The target was the psi subunit of DNA polymerase III from Shewanella, or possibly one domain of it. Its binding site combined a hydrophobic patch, assembled from strand, helix and loop residues, with an acidic loop and the charged start of the following helix.

Target sequence: MNSYLHAMGITEWQPKSAQITEGLWLLSDNSAEVSLEHPLVQEVLKLLDVDSRDCQIASSDTAAKIASANVLWDMRAQAQTGRLRSQPLPMLCQSAQGKRDLWQQIWQLQVQQQQ

Starting binder, a 116-residue nanobody: EVQLVESGGGLVQAGGSLGLSCSASGLTFSEYSYGWYRQAPGKQREFVARIYRLNITAYADTVKGRFTISRDNAKNTVYLQMNSLKPEDTAVYYCSSRRIGEDEYWGQGTLVTVSS

In silico complex, binder last:
């Protein structure tokens, strides 16, 4: 069930922006390749102690409008924002180096996020 | 068990500032994330800000740059500093708390009125 567009897709939808929208965003060039249920995404959110219910996924023009301070994790090919940055999720899943770089970013947040 | 008590609401002029507090009791404060939500008359409750255990923060677009959420684990208290207030910020503000996988706890709310 893709919730990528409001169009007719389908889908499923309601943008729960007013009631359940939290300001934490995951950015992707292709939102169909990113899901809050994805195992790697779940692992990252668990390490950050962030509830997936507070996260939303954006791509394309929507991603361009999101302030850098609200970007939790930028998975676009030219990721430049966010507390975390990595290559696109499909490539990240196959990259030991990409995962090590991501884990190091998470570790630094854990060490520096204090008080 | 868990109790969340908001304070600091009141009447303030547009452009002014107001600080809200939320005292939490009943369990281990540092294990929870905390949020502020607000509900204006005739509208649905909307997200304002949330702070997570690692002090990751998130804000609604309508308050970004004006509001700051923070927490003090030693005092079991969450704060919302509201600056540059607008009449549109008038609402009852609710504190909330949650651990991953658990239901949200809610406070009773504190009224903030911003006059022109």
């Amino acid at each position: 069930m893709n919730s990528y567009l409001h169009a007719m897709g389908i889908t499923e939808w309601q943008p729960k922006s007013a009631q359940i929208t939290e300001g934490l965003w995951l950015l992707s060039d292709n939102s169909a390749e990113v899901s809050l249920e994805h195992p790697l995404v779940q692992e990252v959110l668990k390490l950050l102690d962030v509830d997936s219910r507070d996260c939303q996924i954006a791509s394309s023009d929507t991603a361009a409008k999101i302030a850098s301070a609200n970007v939790l994790w930028d998975m676009r090919a030219q990721a430049q924002t966010g507390r975390l940055r990595s290559q696109p999720l499909p490539m990240l899943c196959q990259s030991a180096q990409g995962k090590r770089d991501l884990w190091q970013q998470i570790w630094q947040l854990q060490v520096q996020q204090q008080q | 068990e868990v109790q969340l008590v908001e304070s600091g609401g009141g009447l303030v002029q547009a452009g002014g500032s107001l600080g809200l507090s939320c005292s939490a009791s009943g369990l281990t404060f540092s294990e929870y994330s905390y949020g502020w939500y607000r509900q204006a008359p005739g509208k649905q409750r909307e997200f304002v800000a949330r702070i997570y255990r690692l002090n990751i923060t998130a804000y609604a677009d309508t308050v970004k740059g004006r509001f700051t959420i923070s927490r003090d684990n030693a005092k079991n208290t969450v704060y919302l500093q509201m600056n540059s207030l607008k009449p549109e910020d008038t609402a009852v503000y609710y504190c909330s708390s949650r651990r991953i996988g658990e239901d949200e706890y809610w406070g009773q709310g504190t009224l903030v009125t911003v006059s022109s």

All structures and outcomes described here were computed, and none was confirmed by experiment. Numbering ran sequentially along each chain, without an antibody scheme.

At the start, the binder's CDR2 laid Y52, L54, I56 and A58 across target L24, L48, V50 and L72. Binder R53 paired with target D49, R98 in CDR3 paired with target D51 and D54, and framework residues Y37 and F47 met target E22. Each candidate was made from the best design so far, called the parent, and compared with it.

The first candidate carried L54Y in CDR2 and scored far above the starting design. Leucine had rested against target L48, Q110 and Q113, and tyrosine kept those partners in a shifted pose. With no new partner to explain the gain, a reasonable inference was that the broad ring filled the space better, its polar tip suiting the glutamines. This candidate became the parent.

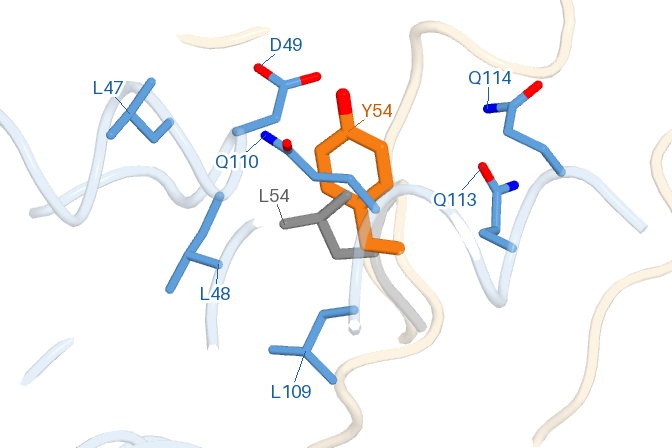
L54Y beside target L48, Q110 and Q113, with the old binder laid onto the new pose, the old side chain gray, the new one orange and target residues blue. Throughout, dashed lines are the polar contacts of just the one model drawn; only those that persist from model to model count as bonds in the text.

Three CDR2 swaps, Y52H, I56L and A58Q, were together expected to reduce affinity greatly. The smaller histidine lost tyrosine's contact with target V50 and its hydrogen bond to D54. Binder L56 left target L24 and L48, lying against L72 and R83, while Q58 kept alanine's neighbors. The binder moved, trading one salt bridge for another. Poorer coverage of the hydrophobic patch was a likely cause, though no single swap could be blamed.

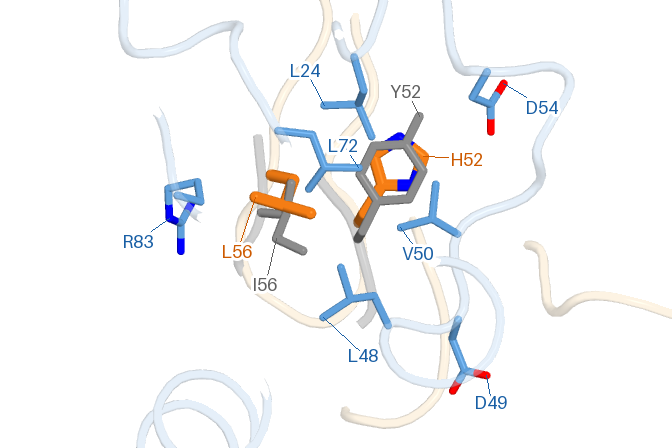
Y52H and I56L among target L24, L48, V50, D54, L72 and R83.

With Y59H alone, the candidate scored level with the parent and was not kept. Tyrosine at this CDR2 position had formed a backbone hydrogen bond with target N70, whereas histidine only grazed that residue. Neither the bond nor the larger ring appeared to contribute much.

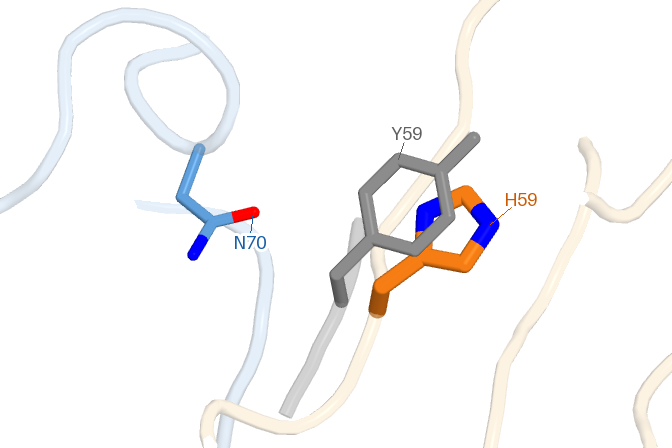
Y59H next to target N70.

A candidate combining Y54I, Y59H and the CDR3 swap G101A was predicted to bind far more weakly. It could not be placed reliably on the target, so its contacts were unknown. Since Y59H alone had been neutral, suspicion fell on removing the ring beside target L48, Q110 and Q113, or on restricting the flexible glycine near target D51.

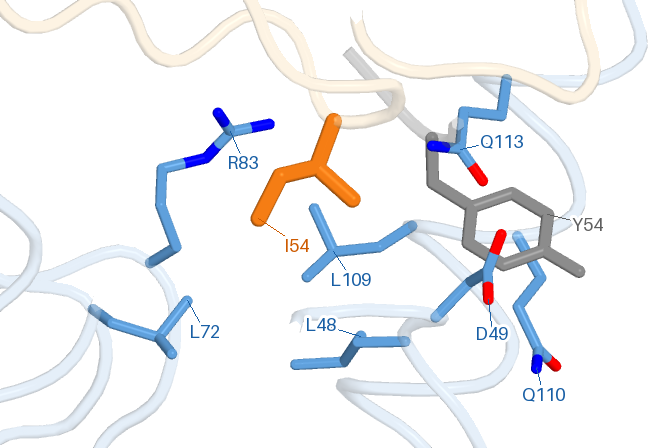
Y54I with target L48, L109, Q110 and Q113.

Y52M and R53Q in CDR2, joined by E104D in CDR3, scored below the parent. Methionine still touched target L24 and V50 but no longer D54, and glutamine replaced the salt bridge to target D49 with a hydrogen bond. In the altered pose, binder D104 gained a salt bridge to target R53 and binder R50 one to target D54, but binder R98 parted from target D51, and binder I100 from target D49 and V50. The losses along the acidic loop seemed to outweigh the gains.

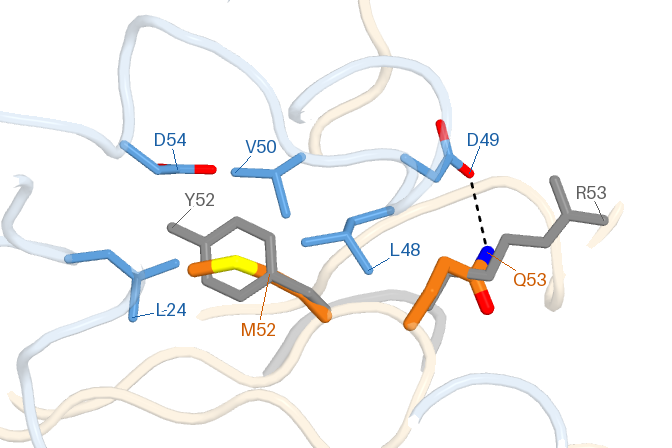
Y52M and R53Q near target L24, D49, V50 and D54, with the old binder laid onto the new pose.

The CDR1 swap E31R left predicted affinity essentially unchanged. A positive charge might have suited nearby target D49, but arginine, like glutamate before it, made only glancing contact there. The parent was retained.

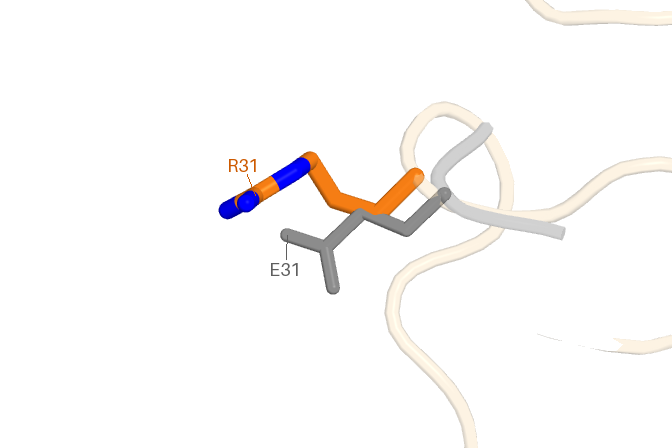
E31R, with no target residue close enough to be drawn.

Introducing R50G, R53P and Y59L into CDR2 was expected to reduce affinity sharply. In the parent, binder R53 had formed a salt bridge with target D49 and a backbone hydrogen bond with Q113, while binder R50 brushed target D54 and Y59 bonded to target N70. No dependable complex emerged for the variant. It had lost two positive charges facing an acidic surface, and glycine and proline may also have disturbed the loop's shape.

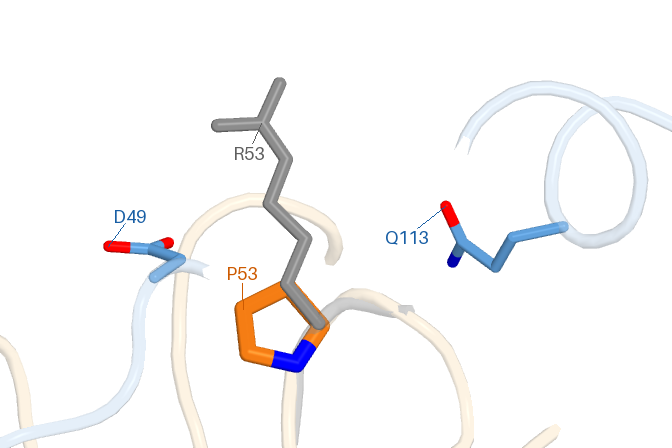
R53P near target D49 and Q113, with the variant laid onto the parent's pose.

The candidate with Y52F, Y59H and I100R was predicted to bind more tightly. In CDR3, R100 preserved isoleucine's contacts with target D49, V50 and D51, reached K46, and donated hydrogen bonds to Q42 and the V50 backbone. Binder F52 gave up the hydrogen bond to target D54 but kept the ring's packing, and H59 held the backbone bond with target N70. The pose also shifted, with binder R50 forming a salt bridge to target D54. The gain belonged to the set, and all three swaps passed into the new parent.

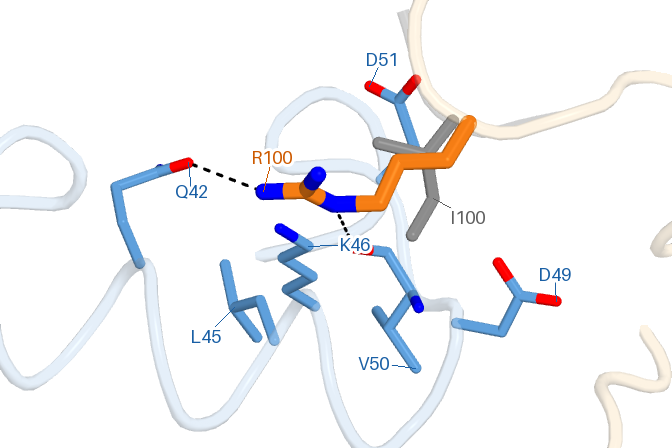
I100R beside target Q42, K46, D49, V50 and D51, with the old binder laid onto the new pose.

R98N, R100F and G101L, all in CDR3, scored far below this parent. No trustworthy placement was found. The swaps removed binder R98's salt bridge to target D54 and R100's hydrogen-bonding group, and put bulk on a glycine whose backbone had bonded to target D51. The lost salt bridge and crowding against the acidic loop were both plausible causes.

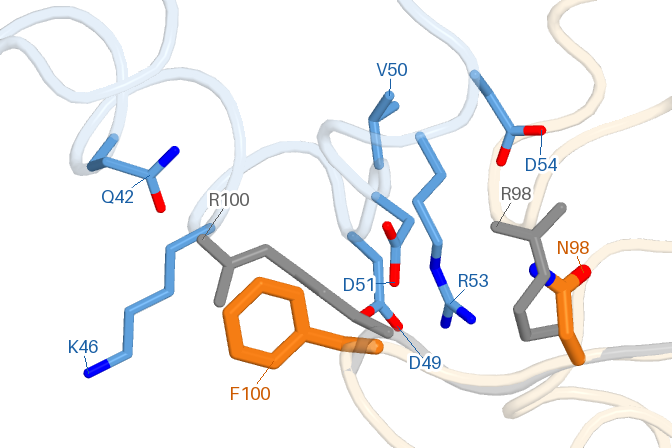
R100F and R98N near target Q42, D49, D51, R53 and D54, with the variant laid onto the parent's pose.

For Y54N, A58Y and E102D, the prediction was much weaker binding. The small asparagine lost tyrosine's contacts with target L48, Q110 and Q113 and merely skimmed L24. Binder Y58 lay against target E22, away from alanine's place on G23 and L24, while D102 kept the backbone bond with target R53. As the binder moved, its F52 lost target V50. Shrinking one CDR2 side chain while enlarging another probably spoiled the loop's fit.

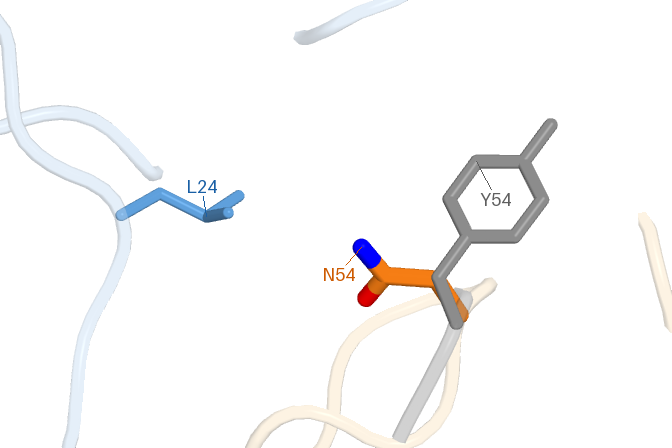
Y54N and target L24, with the old binder laid onto the new pose.

F52M in CDR2, with R98W and D103Q in CDR3, was expected to reduce affinity severely, and the binder's position became uncertain. In the parent, F52 had covered target L24, V50 and D54, R98 had paired with target D54, and D103 had hardly reached target R53. Methionine at 52 had earlier allowed a defined pose, so the bulky, uncharged tryptophan at 98 was the stronger suspect.

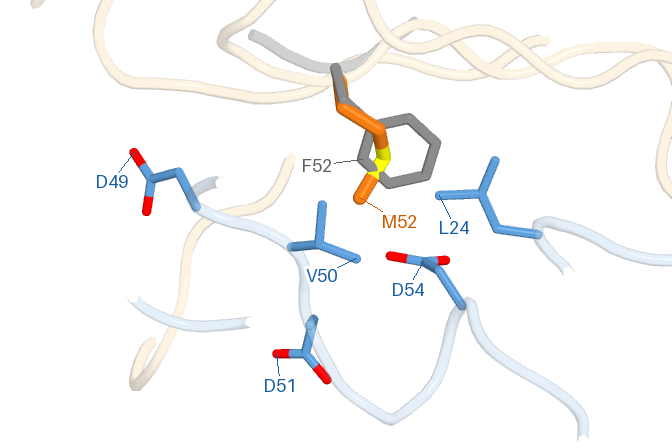
F52M near target L24, V50 and D54, with the variant laid onto the parent's pose.

The single swap A58T scored far below the parent. Alanine's methyl group had fitted against target G23 and L24, whereas threonine sat against E22 and G23. The binder settled differently, gaining some contacts but losing those between its R50 and target D54 and between its F52 and target V50. Position 58 apparently had little spare room, a reading consistent with the earlier glutamine and tyrosine candidates.

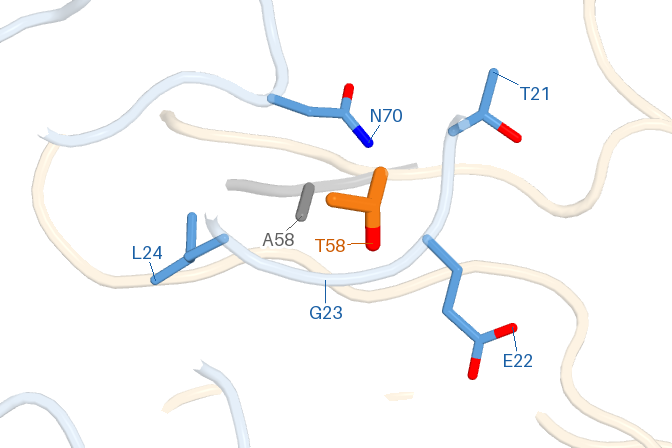
A58T beside target T21, E22, G23 and L24.

With Y54L, H59Y and R100L, the binder was predicted to bind far more weakly, and no reliable pose remained. Y54L withdrew the ring from target L48, Q110 and Q113, undoing the first large gain, and probably explained much of the loss. Position 59, beside target N70, had tolerated either residue. Leucine at 100 could not make arginine's hydrogen bonds, but its share of the outcome was unknown.

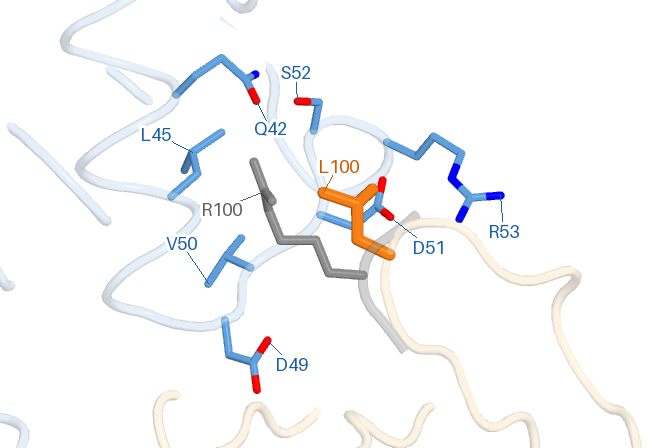
R100L near target Q42, D49, V50 and D51, with the variant laid onto the parent's pose.

R98F by itself scored far below the parent. Arginine had formed a salt bridge with target D54 while lying against the like-charged target R53. Phenylalanine removed both the attraction and the possible repulsion, and the complex could no longer be modelled with confidence. As the asparagine and tryptophan candidates had suggested, the pairing with aspartate appeared to matter much more than the nearby positive charge.

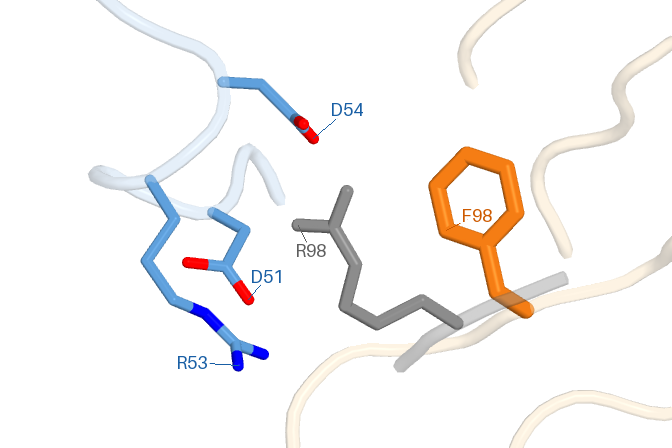
R98F with target D51, R53 and D54.

Together, S33N, Y54T and R100N were expected to reduce affinity greatly. The variant had no credible placement from which to read contacts. In CDR1, S33 had only brushed target D54, whereas binder Y54 and R100 had both been closely engaged. The swaps could not be separated, but replacing the ring beside target L48 with a smaller side chain again accompanied a large loss.

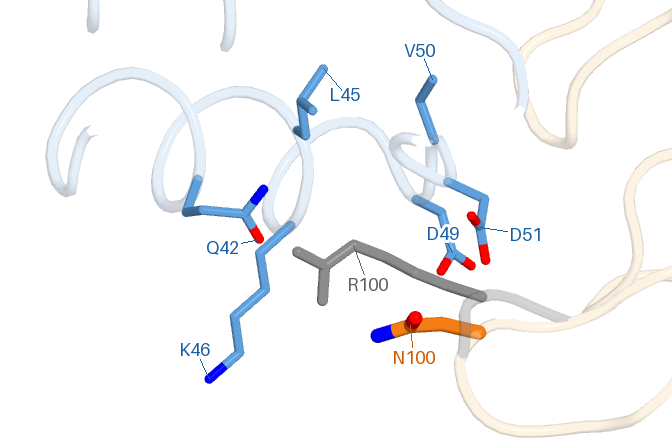
R100N near target Q42, K46, D49, V50 and D51, with the variant laid onto the parent's pose.

The combination of E31R, E102K and E104D scored above the parent and replaced it. Binder positions 31 and 104 had lacked steady contacts; now R31 formed a salt bridge with target D49, and D104 one with target R53. Binder K102 kept the backbone bond to target R53, R99 added another, and R98 packed against target D51 and D54. Better charge matching was the likely benefit. It seemed to depend on context, since E31R alone had been neutral in an earlier parent and E104D had appeared in a lower-scoring set.

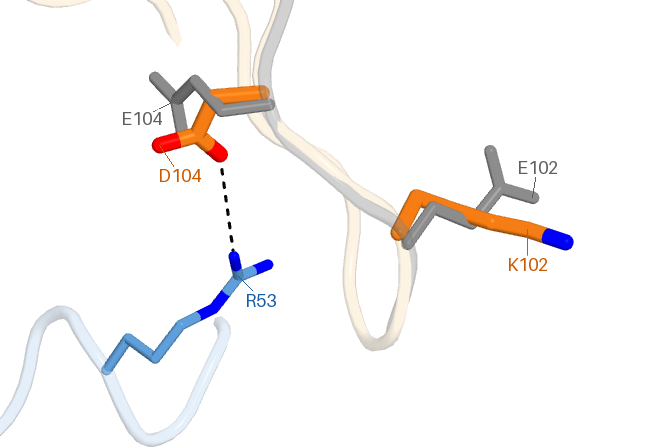
E102K and E104D beside target R53.

R100I made no appreciable difference to predicted affinity, and the parent stayed. Isoleucine retained the packing against target D49, V50 and D51 but gave up K46 and the hydrogen bonds to Q42 and V50. Those bonds therefore looked dispensable in this background, a caution against crediting arginine alone for the earlier gain.

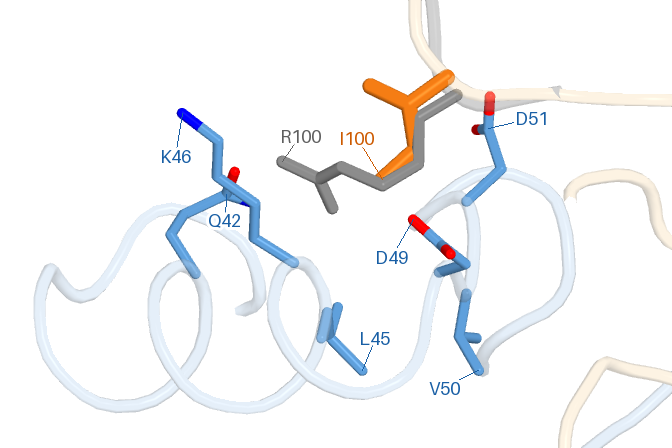
R100I among target Q42, K46, D49, V50 and D51.

The best design overall carried E31R, Y52F, L54Y, Y59H, I100R, E102K and E104D. It scored far above the start, with a confidently predicted interface.

Final binder: EVQLVESGGGLVQAGGSLGLSCSASGLTFSRYSYGWYRQAPGKQREFVARIFRYNITAHADTVKGRFTISRDNAKNTVYLQMNSLKPEDTAVYYCSSRRRGKDDYWGQGTLVTVSS

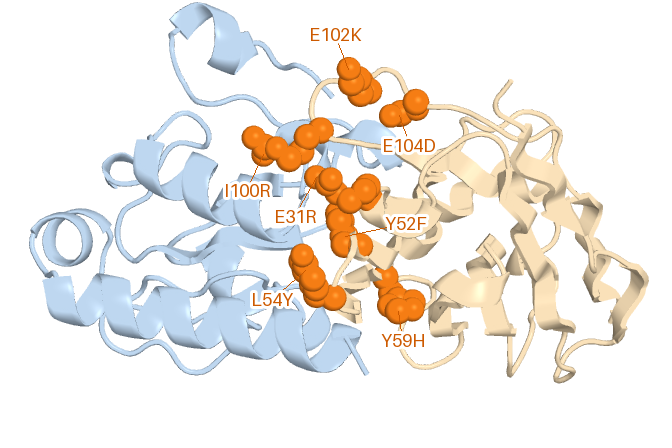
The final complex, with the target pale blue, the binder pale orange and the side chains that differ from the start as orange spheres.

Against this target, the predictions favored a CDR2 fitted closely to the hydrophobic patch, flanked by arginines facing the aspartates. Single swaps gave the clearest support for binder Y54 against target L48, Q110 and Q113, a small alanine at 58 against target G23 and L24, and binder R98 paired with target D54. Grouped swaps pointed, less firmly, to phenylalanine or tyrosine at binder position 52, isoleucine at 56, glycine at 101, arginines at 31, 50 and 53, and aspartate at 104 opposite target R53. Position 59 accepted tyrosine or histidine, and 100 accepted arginine or isoleucine. The changes to avoid, by these predictions, were shrinking 54, enlarging 58 and removing the positive charge at 98.